The binder covers a patch of the cyclic di-GMP phosphodiesterase response regulator RpfG, from a Thermoflexales bacterium, where two helices and the loops leading into them present a mix of polar, nonpolar and positively charged side chains. All structures and binding effects here are predicted by computation, not measured.

Target sequence: MVDPISPSSQVQARILIVDDHPNTGFTLARILEGIRPPVEILIALNGQEALASVGAGVDILIVDYLMPDMTGLELIEQLRALPIRRPARTILISAHYSAELVELSQRVQVDDYLVKPVYPKQIRGLVEGVLCDLQSGKVKVATNESPADQGPSELNDAALEQIDVHEE

Starting minibinder, 85 residues: GLTEKQREILEDIIENDFDTLYLQLLEDIEDGESPGEAIFEMIEKYLKGVISKEELEEFKKELLDAIGDREKAREVLRNFVEKYQ

Modelled complex:
Amino acid sequence: MVDPISPSSQVQARILIVDDHPNTGFTLARILEGIRPPVEILIALNGQEALASVGAGVDILIVDYLMPDMTGLELIEQLRALPIRRPARTILISAHYSAELVELSQRVQVDDYLVKPVYPKQIRGLVEGVLCDLQSGKVKVATNESPADQGPSELNDAALEQIDVHEE
Amino acid sequence: GLTEKQREILEDIIENDFDTLYLQLLEDIEDGESPGEAIFEMIEKYLKGVISKEELEEFKKELLDAIGDREKAREVLRNFVEKYQ
Repeated sequence: MVDPISPSSQVQARILIVDDHPNTGFTLARILEGIRPPVEILIALNGQEALASVGAGVDILIVDYLMPDMTGLELIEQLRALPIRRPARTILISAHYSAELVELSQRVQVDDYLVKPVYPKQIRGLVEGVLCDLQSGKVKVATNESPADQGPSELNDAALEQIDVHEE
Repeated sequence: GLTEKQREILEDIIENDFDTLYLQLLEDIEDGESPGEAIFEMIEKYLKGVISKEELEEFKKELLDAIGDREKAREVLRNFVEKYQ
């Protein structure tokens, strides 16, 4: 009865994880494995591999800032220049936090900026939120300029205010 | 001992992935789940054929005993890797 045309496979969001450390992609994929509705996870080890992997597009991009061939910000810009479906959400991960990187992330309009270590509940919550928005139809047609979504990220502002307290 | 590739991978885990794996381990314990599957799966993946089952179980116990102190837990992993240098 649940055979050929199961509706459950129609809501499979595609997540691309880009990090030059192969264990990081595996770690994040394991953290995201139990999320519902089910997701397709793609892992790339650098920006060029990511560009080759996107196909018609991905719904969520999770990318490390420092990679050997290009930065995560450069990758986000190049993906947005392609004639493909744009990610509904872009998540930048970085080993450090600086006002300069926050400014660059805002200029590129990164949706979320996370400083390592990545907290599993935080990343799961972000992904689940996007999946919820995709199901409710909040994603705009054609151009995903989502400037109405609080700009670069409210997490960046909250993290900045907490940096002096929690970075010991 | 460890091959050069195995050592490089484990050192990369210690440097780049351990903190997140540790946080997942804590989350599993707080939720009453089986502890630490992600981190132990990763270690088993790269140490297969190098360590005995008894050595792996001893490592798991040492890591769980250190669970309240992330840097102590990191040192458990670092010392484990160095033992097979």

The binder's first helix makes most of the contacts. Its Asp12 and Asn16 hydrogen-bond to target His21, Asp17 to target Thr24, and Thr20 to the backbone of target Val118. Further along, binder Leu23 lies against target Pro117, Tyr119 and Pro120, while binder Gln24 and Glu27 engage target Arg124. The second helix contributes Glu41, Met42 and Tyr46, which between them meet target Asn23, Phe26 and Arg30. Each mutant is made from the working design, the best binder so far, and compared with it.

The first mutation is Glu41 to Asn, at a second-helix residue that forms a salt bridge with target Arg30. The mutant ranks lower and is set aside. It cannot be placed reliably on the target, so its contacts are unknown, but a shorter, neutral side chain would give up the charge pairing.

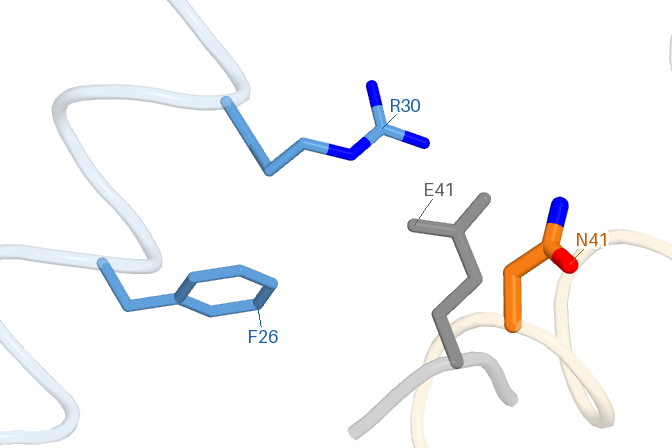
Glu41 to Asn, overlaid on the earlier pose near target Phe26 and Arg30, with the old side chain gray, the new one orange and target residues blue. Throughout, dashed lines are the polar contacts of just the one model drawn; only those that persist from model to model count as bonds in the text.

Ser34 to Glu changes a binder loop residue that has no consistent contact with the target. This mutant is predicted to bind more tightly and becomes the working design. The glutamate finds no lasting partner either, so the contacts do not explain the gain.

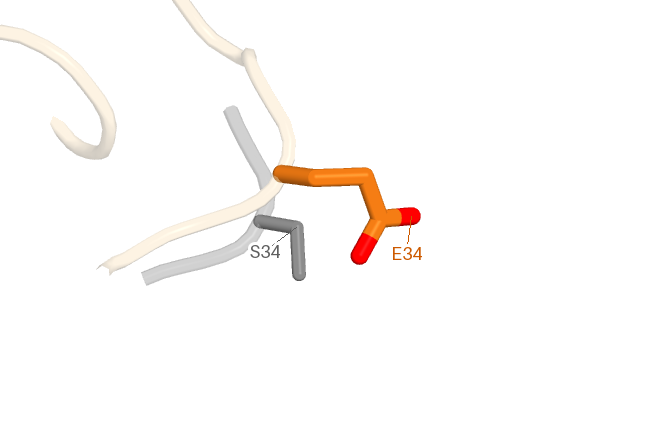
Ser34 to Glu, with no target residue near enough to draw.

In the binder's fourth helix, Arg70 to Lys swaps one positive side chain for another at a position with no stable target contact. The mutant ranks lower, and Arg70 stays. Lysine also makes no regular contact, leaving the loss unexplained.

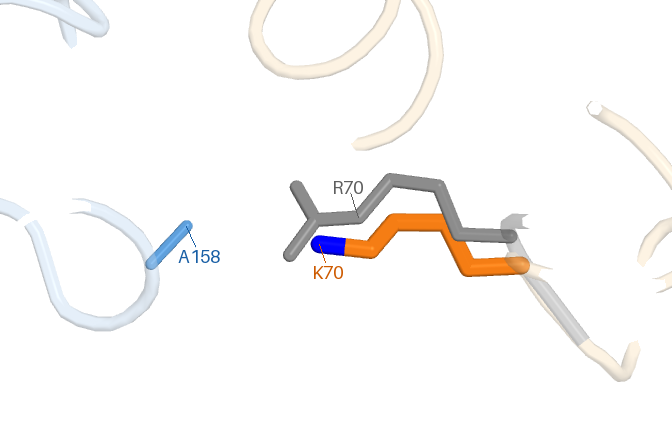
Arg70 to Lys, shown with target Ala158.

Ile9 to Met alters a first-helix residue that only grazes target Asn23. Predicted binding is far tighter, and the mutation is carried forward. Met9 rests against target Pro22, and its backbone hydrogen-bonds to Asn23. Nearby, binder Asp12 trades its hydrogen bond with target His21 for bonds to Asn23, and binder Asp17 gains contact with target Thr27. The longer, unbranched methionine probably reaches a nonpolar proline surface that isoleucine misses.

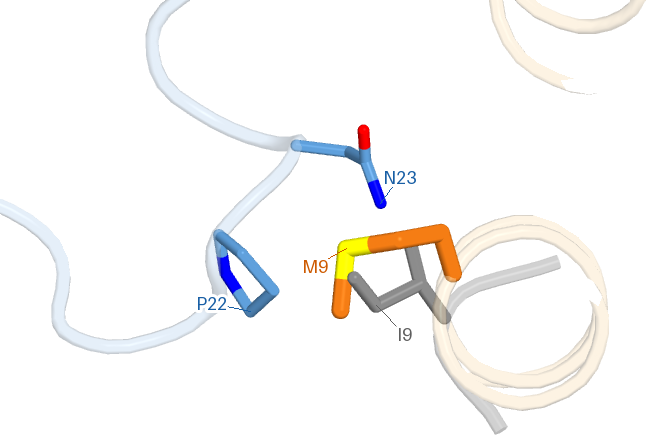
Ile9 to Met beside target Pro22 and Asn23.

One helical turn along, Ile13 to Leu reshapes a side chain lying against target Asn23. The mutant ranks far lower and is dropped. Leucine still touches Asn23, but binder Glu27 loses its packing against target Pro120, and binder Glu41 against target Arg30, while binder Asp12 and Thr20 gain contacts. Moving the branch point may alter how the helices sit in this design, though these mixed changes hardly account for so large a loss.

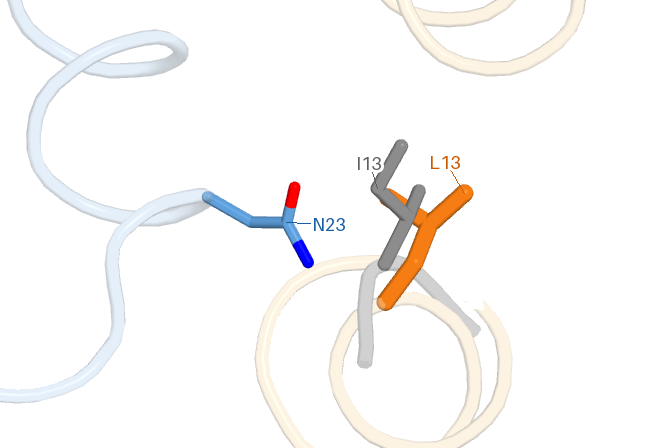
Ile13 to Leu beside target Asn23.

The next mutant combines Asp12 to Glu, Glu30 to Ile and Met42 to His. On the target, Asp12 touches Pro22 and hydrogen-bonds to Asn23, Glu30 brushes Lys121, and Met42 lies across Asn23, Phe26 and Thr27. The combination is predicted to bind far more weakly and is not kept. No dependable pose emerges. A polar histidine may suit the surface around target Phe26 poorly, but its effect cannot be separated from the others.

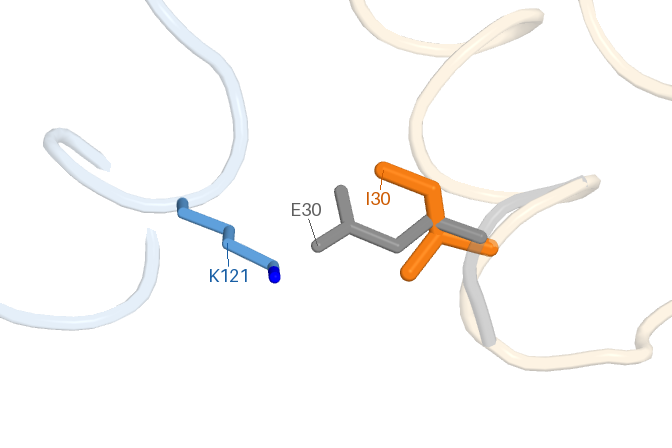
Glu30 to Ile, overlaid on the earlier pose near target Lys121.

Thr20 to Leu replaces the residue in the middle of the first helix that hydrogen-bonds to the backbone of target Val118. It ranks far lower, so threonine stays. The mutant's placement is uncertain. Leucine is larger and has no hydroxyl, so it plausibly forfeits the hydrogen bond and may crowd the site.

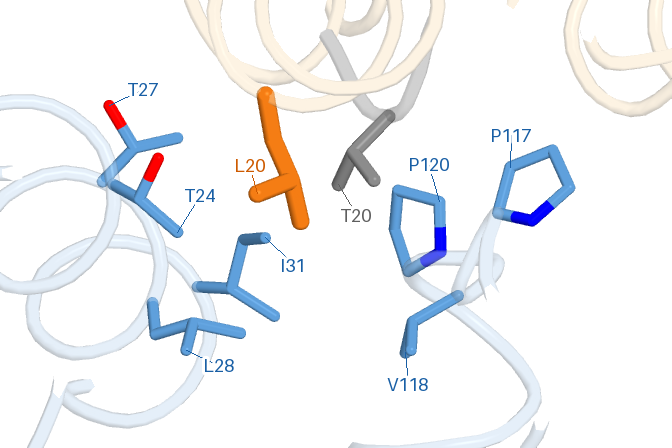
Thr20 to Leu among target Thr24, Thr27, Leu28, Ile31, Pro117, Val118 and Pro120.

Met9 to Arg, Asp12 to Pro and Glu41 to Asp come together. Met9 and Asp12 both contact target Pro22 and Asn23, while Glu41 pairs with target Arg30 and sits near the like charge of target Glu33. Binding is predicted to be far weaker, and the working design stands. There is no trustworthy pose to inspect, and any of the mutations could contribute: arginine brings charge to a nonpolar contact, proline tends to disrupt helices, and aspartate shortens the reach toward Arg30.

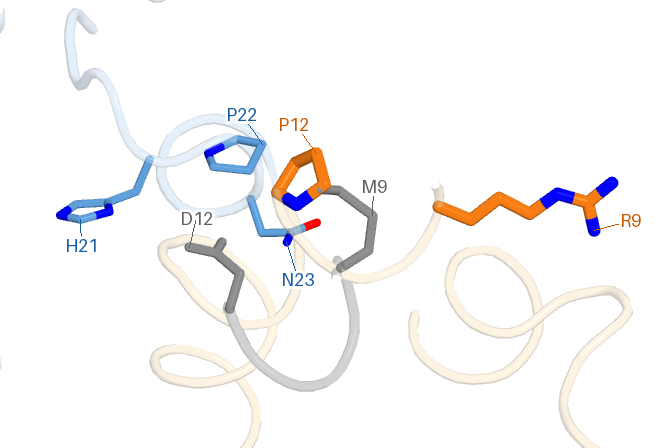
Asp12 to Pro and Met9 to Arg, overlaid on the earlier pose near target His21, Pro22 and Asn23.

Met9 to Tyr puts an aromatic ring where methionine meets target Pro22 and bonds through its backbone to Asn23. This mutant ranks far lower and is discarded. Tyrosine still touches Pro22, but the backbone hydrogen bond is gone. Binder Asp12 switches its bonding from target Asn23 back to His21, and binder Asp17 loses its packing against target Thr27. Reaching Pro22 is apparently not enough, and the rigid ring may keep this end of the helix from settling as it does with methionine.

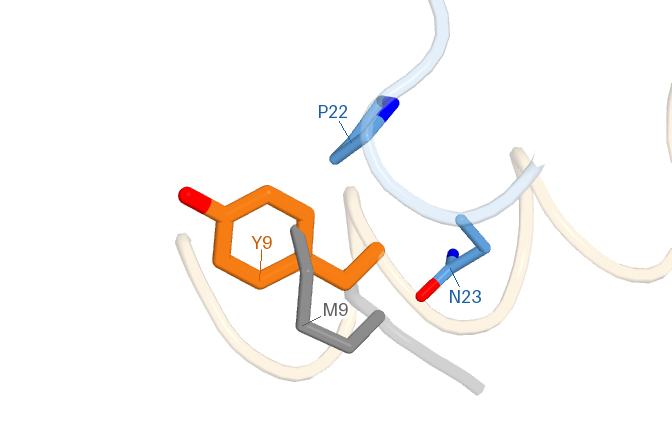
Met9 to Tyr beside target Pro22 and Asn23.

Another mutant carries Asp12 to His, Ala38 to Gly and Arg70 to Lys. Asp12 contacts target Pro22 and Asn23, Ala38 just reaches target Arg30, and Arg70 has no regular partner. It is predicted to bind far more weakly, and none of the mutations is kept. His12 bonds to target His21 instead of Asn23, binder Asn16 loses its hold on His21, and Gly38 only skims target Phe26. Histidine may displace Asn16 and glycine may loosen the second helix, but Lys70 already ranks lower alone, so the cause is unresolved.

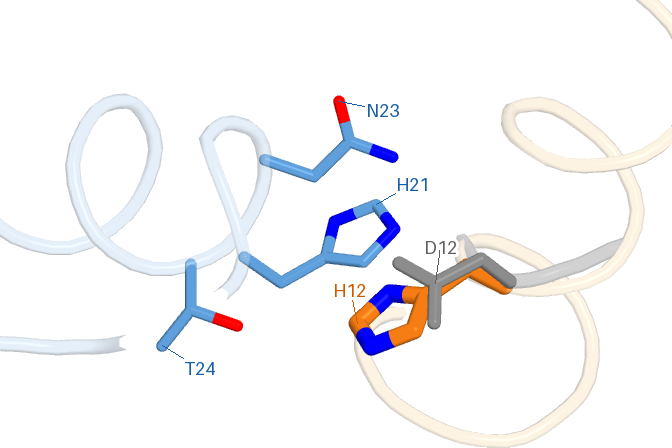
Asp12 to His near target His21, Asn23 and Thr24, with the earlier binder overlaid on the new pose.

Thr20 to Glu, Gln24 to Ile and Ala38 to Tyr are made together. Thr20 bonds to the backbone of target Val118, Gln24 touches target Pro120 and bonds to Arg124, and Ala38 lies at the fringe of target Arg30. The mutant ranks far lower and is set aside. Glu20 keeps the Val118 bond, Ile24 meets target Ile31 in place of its former partners, and Tyr38 lies against target Phe26, Thr27 and Arg30, bonding to the target backbone. These added contacts may be outweighed by the lost Arg124 bond, a partly buried charge at position 20 or the bulk of tyrosine.

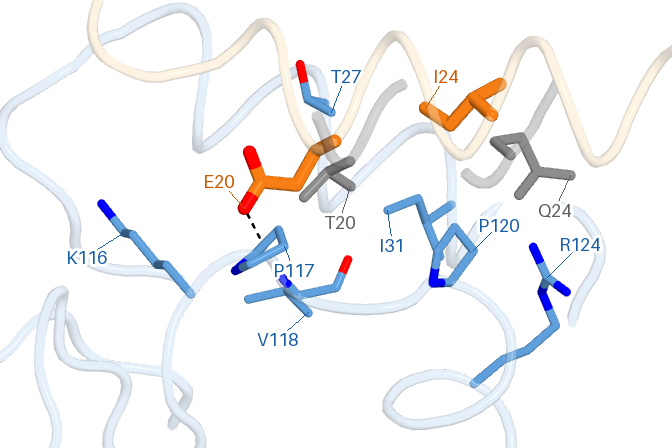
Thr20 to Glu and Gln24 to Ile among target Thr27, Ile31, Lys116, Pro117, Val118, Pro120 and Arg124.

Asp17 to Gln, Asp31 to Trp and Tyr46 to Thr each change a polar contact. Asp17 hydrogen-bonds to target Thr24 and Thr27, Asp31 forms a salt bridge with target Lys121, and Tyr46 bonds to target Asn23. The prediction is for much weaker binding, so the working design is unchanged. The model settles on no reliable arrangement. Disturbing polar partners across the whole site is a likely cause, though no single mutation can be blamed.

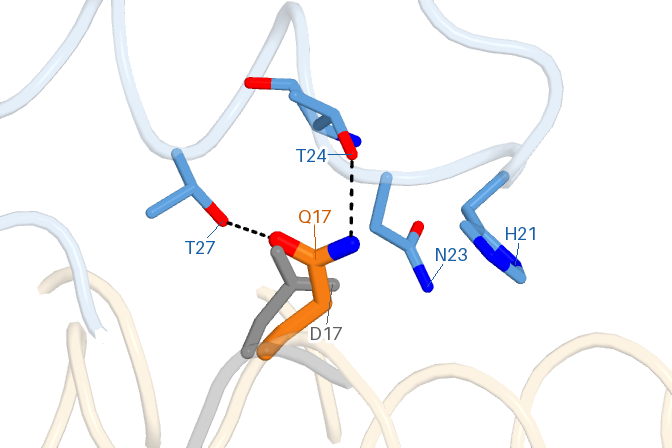
Asp17 to Gln near target His21, Asn23, Thr24 and Thr27.

Ile13 to Leu returns, now with Ala38 to Ile and Met42 to Leu. Ile13 touches target Asn23, Ala38 scarcely reaches target Arg30, and Met42 spans target Asn23, Phe26 and Thr27. This mutant ranks higher and becomes the working design, with all three mutations. Leu13 stays on Asn23, Ile38 fits against target Arg30 and Ile31, and Leu42 rests on Phe26 alone. Binder Asp12 regains its hydrogen bond to target His21 as binder Asn16 loses its own. Since Leu13 alone ranks far lower, the nonpolar packing of the second helix probably offsets or accommodates it, although Ile38 and Leu42 cannot be credited separately.

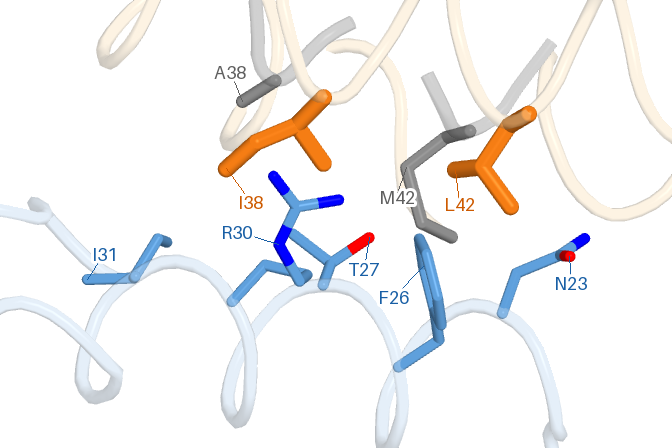
Met42 to Leu and Ala38 to Ile beside target Asn23, Phe26, Thr27, Arg30 and Ile31.

Asp17 to Glu is combined with Glu27 to Gly and Leu42 to Ala. Asp17 touches target Asn23 and bonds to Thr24, Glu27 lies against target Lys121 and pairs with Arg124, and Leu42 covers target Phe26. The mutant is predicted to bind more weakly and is not adopted. Glu17 bonds to both Asn23 and Thr24, but Gly27 holds no contact and Ala42 merely grazes Asn23. The binder shifts, with its Gln24 moving from target Pro120 to Thr27 and Arg30, and its Met9 losing the backbone bond to Asn23. Trimming two supporting side chains while lengthening another may be what lets it slide.

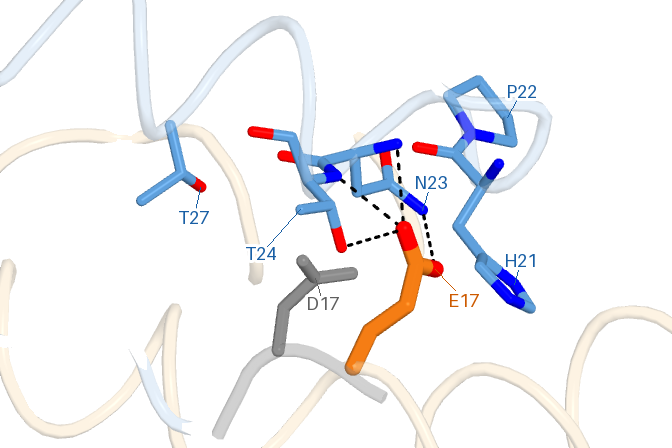
Asp17 to Glu near target His21, Pro22, Asn23, Thr24 and Thr27.

Asp12 to Glu, Asp17 to Ser and Thr20 to Ser change residues that hydrogen-bond to target His21, Thr24 and the Val118 backbone, respectively. The mutant ranks far lower and is dropped. Glu12 bonds to target Asn23 and Ser17 keeps the Thr24 bonds, but Ser20 loses Val118 and only brushes target Thr27. Threonine's methyl group may help aim its hydroxyl at the target backbone, though the other mutations could share in the loss.

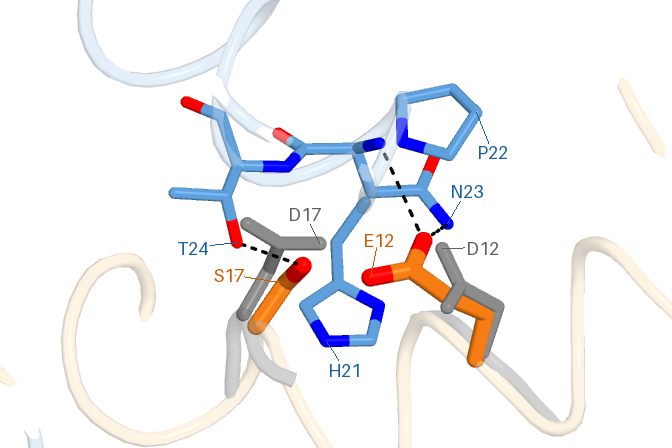
Asp12 to Glu and Asp17 to Ser near target His21, Pro22, Asn23 and Thr24, with the earlier binder overlaid on the new pose.

The best design overall carries Ile9 to Met, Ile13 to Leu, Ser34 to Glu, Ala38 to Ile and Met42 to Leu. It ranks far higher than the start, and its interface is predicted with confidence.

Final sequence: GLTEKQREMLEDLIENDFDTLYLQLLEDIEDGEEPGEIIFELIEKYLKGVISKEELEEFKKELLDAIGDREKAREVLRNFVEKYQ

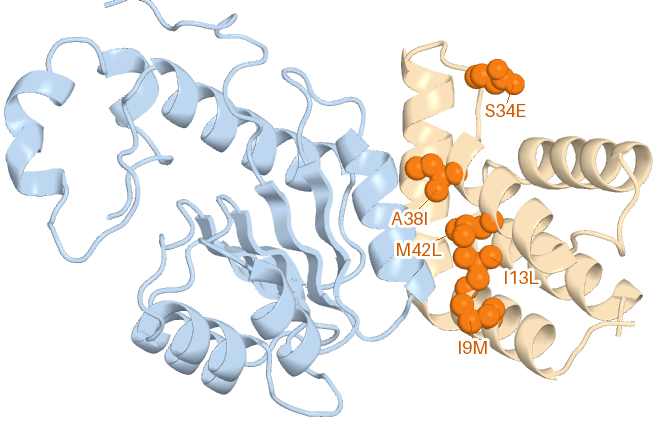
The whole final complex, with the target pale blue, the binder pale orange and side chains that differ from the start as orange spheres.

Against this target, the predictions favor a first helix that spans the site from target Pro22 to Arg124. Binder position 9 does best with a flexible, nonpolar methionine, and position 20 with a threonine bonded to the target backbone. The best design keeps short acids at 12 and 17 for target His21 and Thr24, Leu23 on the target's proline-rich stretch, and Gln24 and Glu27 at target Arg124, though none of these is tested alone.

On the second helix, the predictions favor Glu41 paired with target Arg30, and medium-sized aliphatic residues at 38 and 42 against target Ile31 and Phe26, with Tyr46 retained at target Asn23. They also prefer Glu34 and Arg70 in the binder, for reasons the contacts do not show. They disfavor tyrosine at 9, leucine at 20, asparagine at 41, leucine at 13 without the accompanying second-helix mutations, and combinations that strip away the acids facing the target's basic side chains.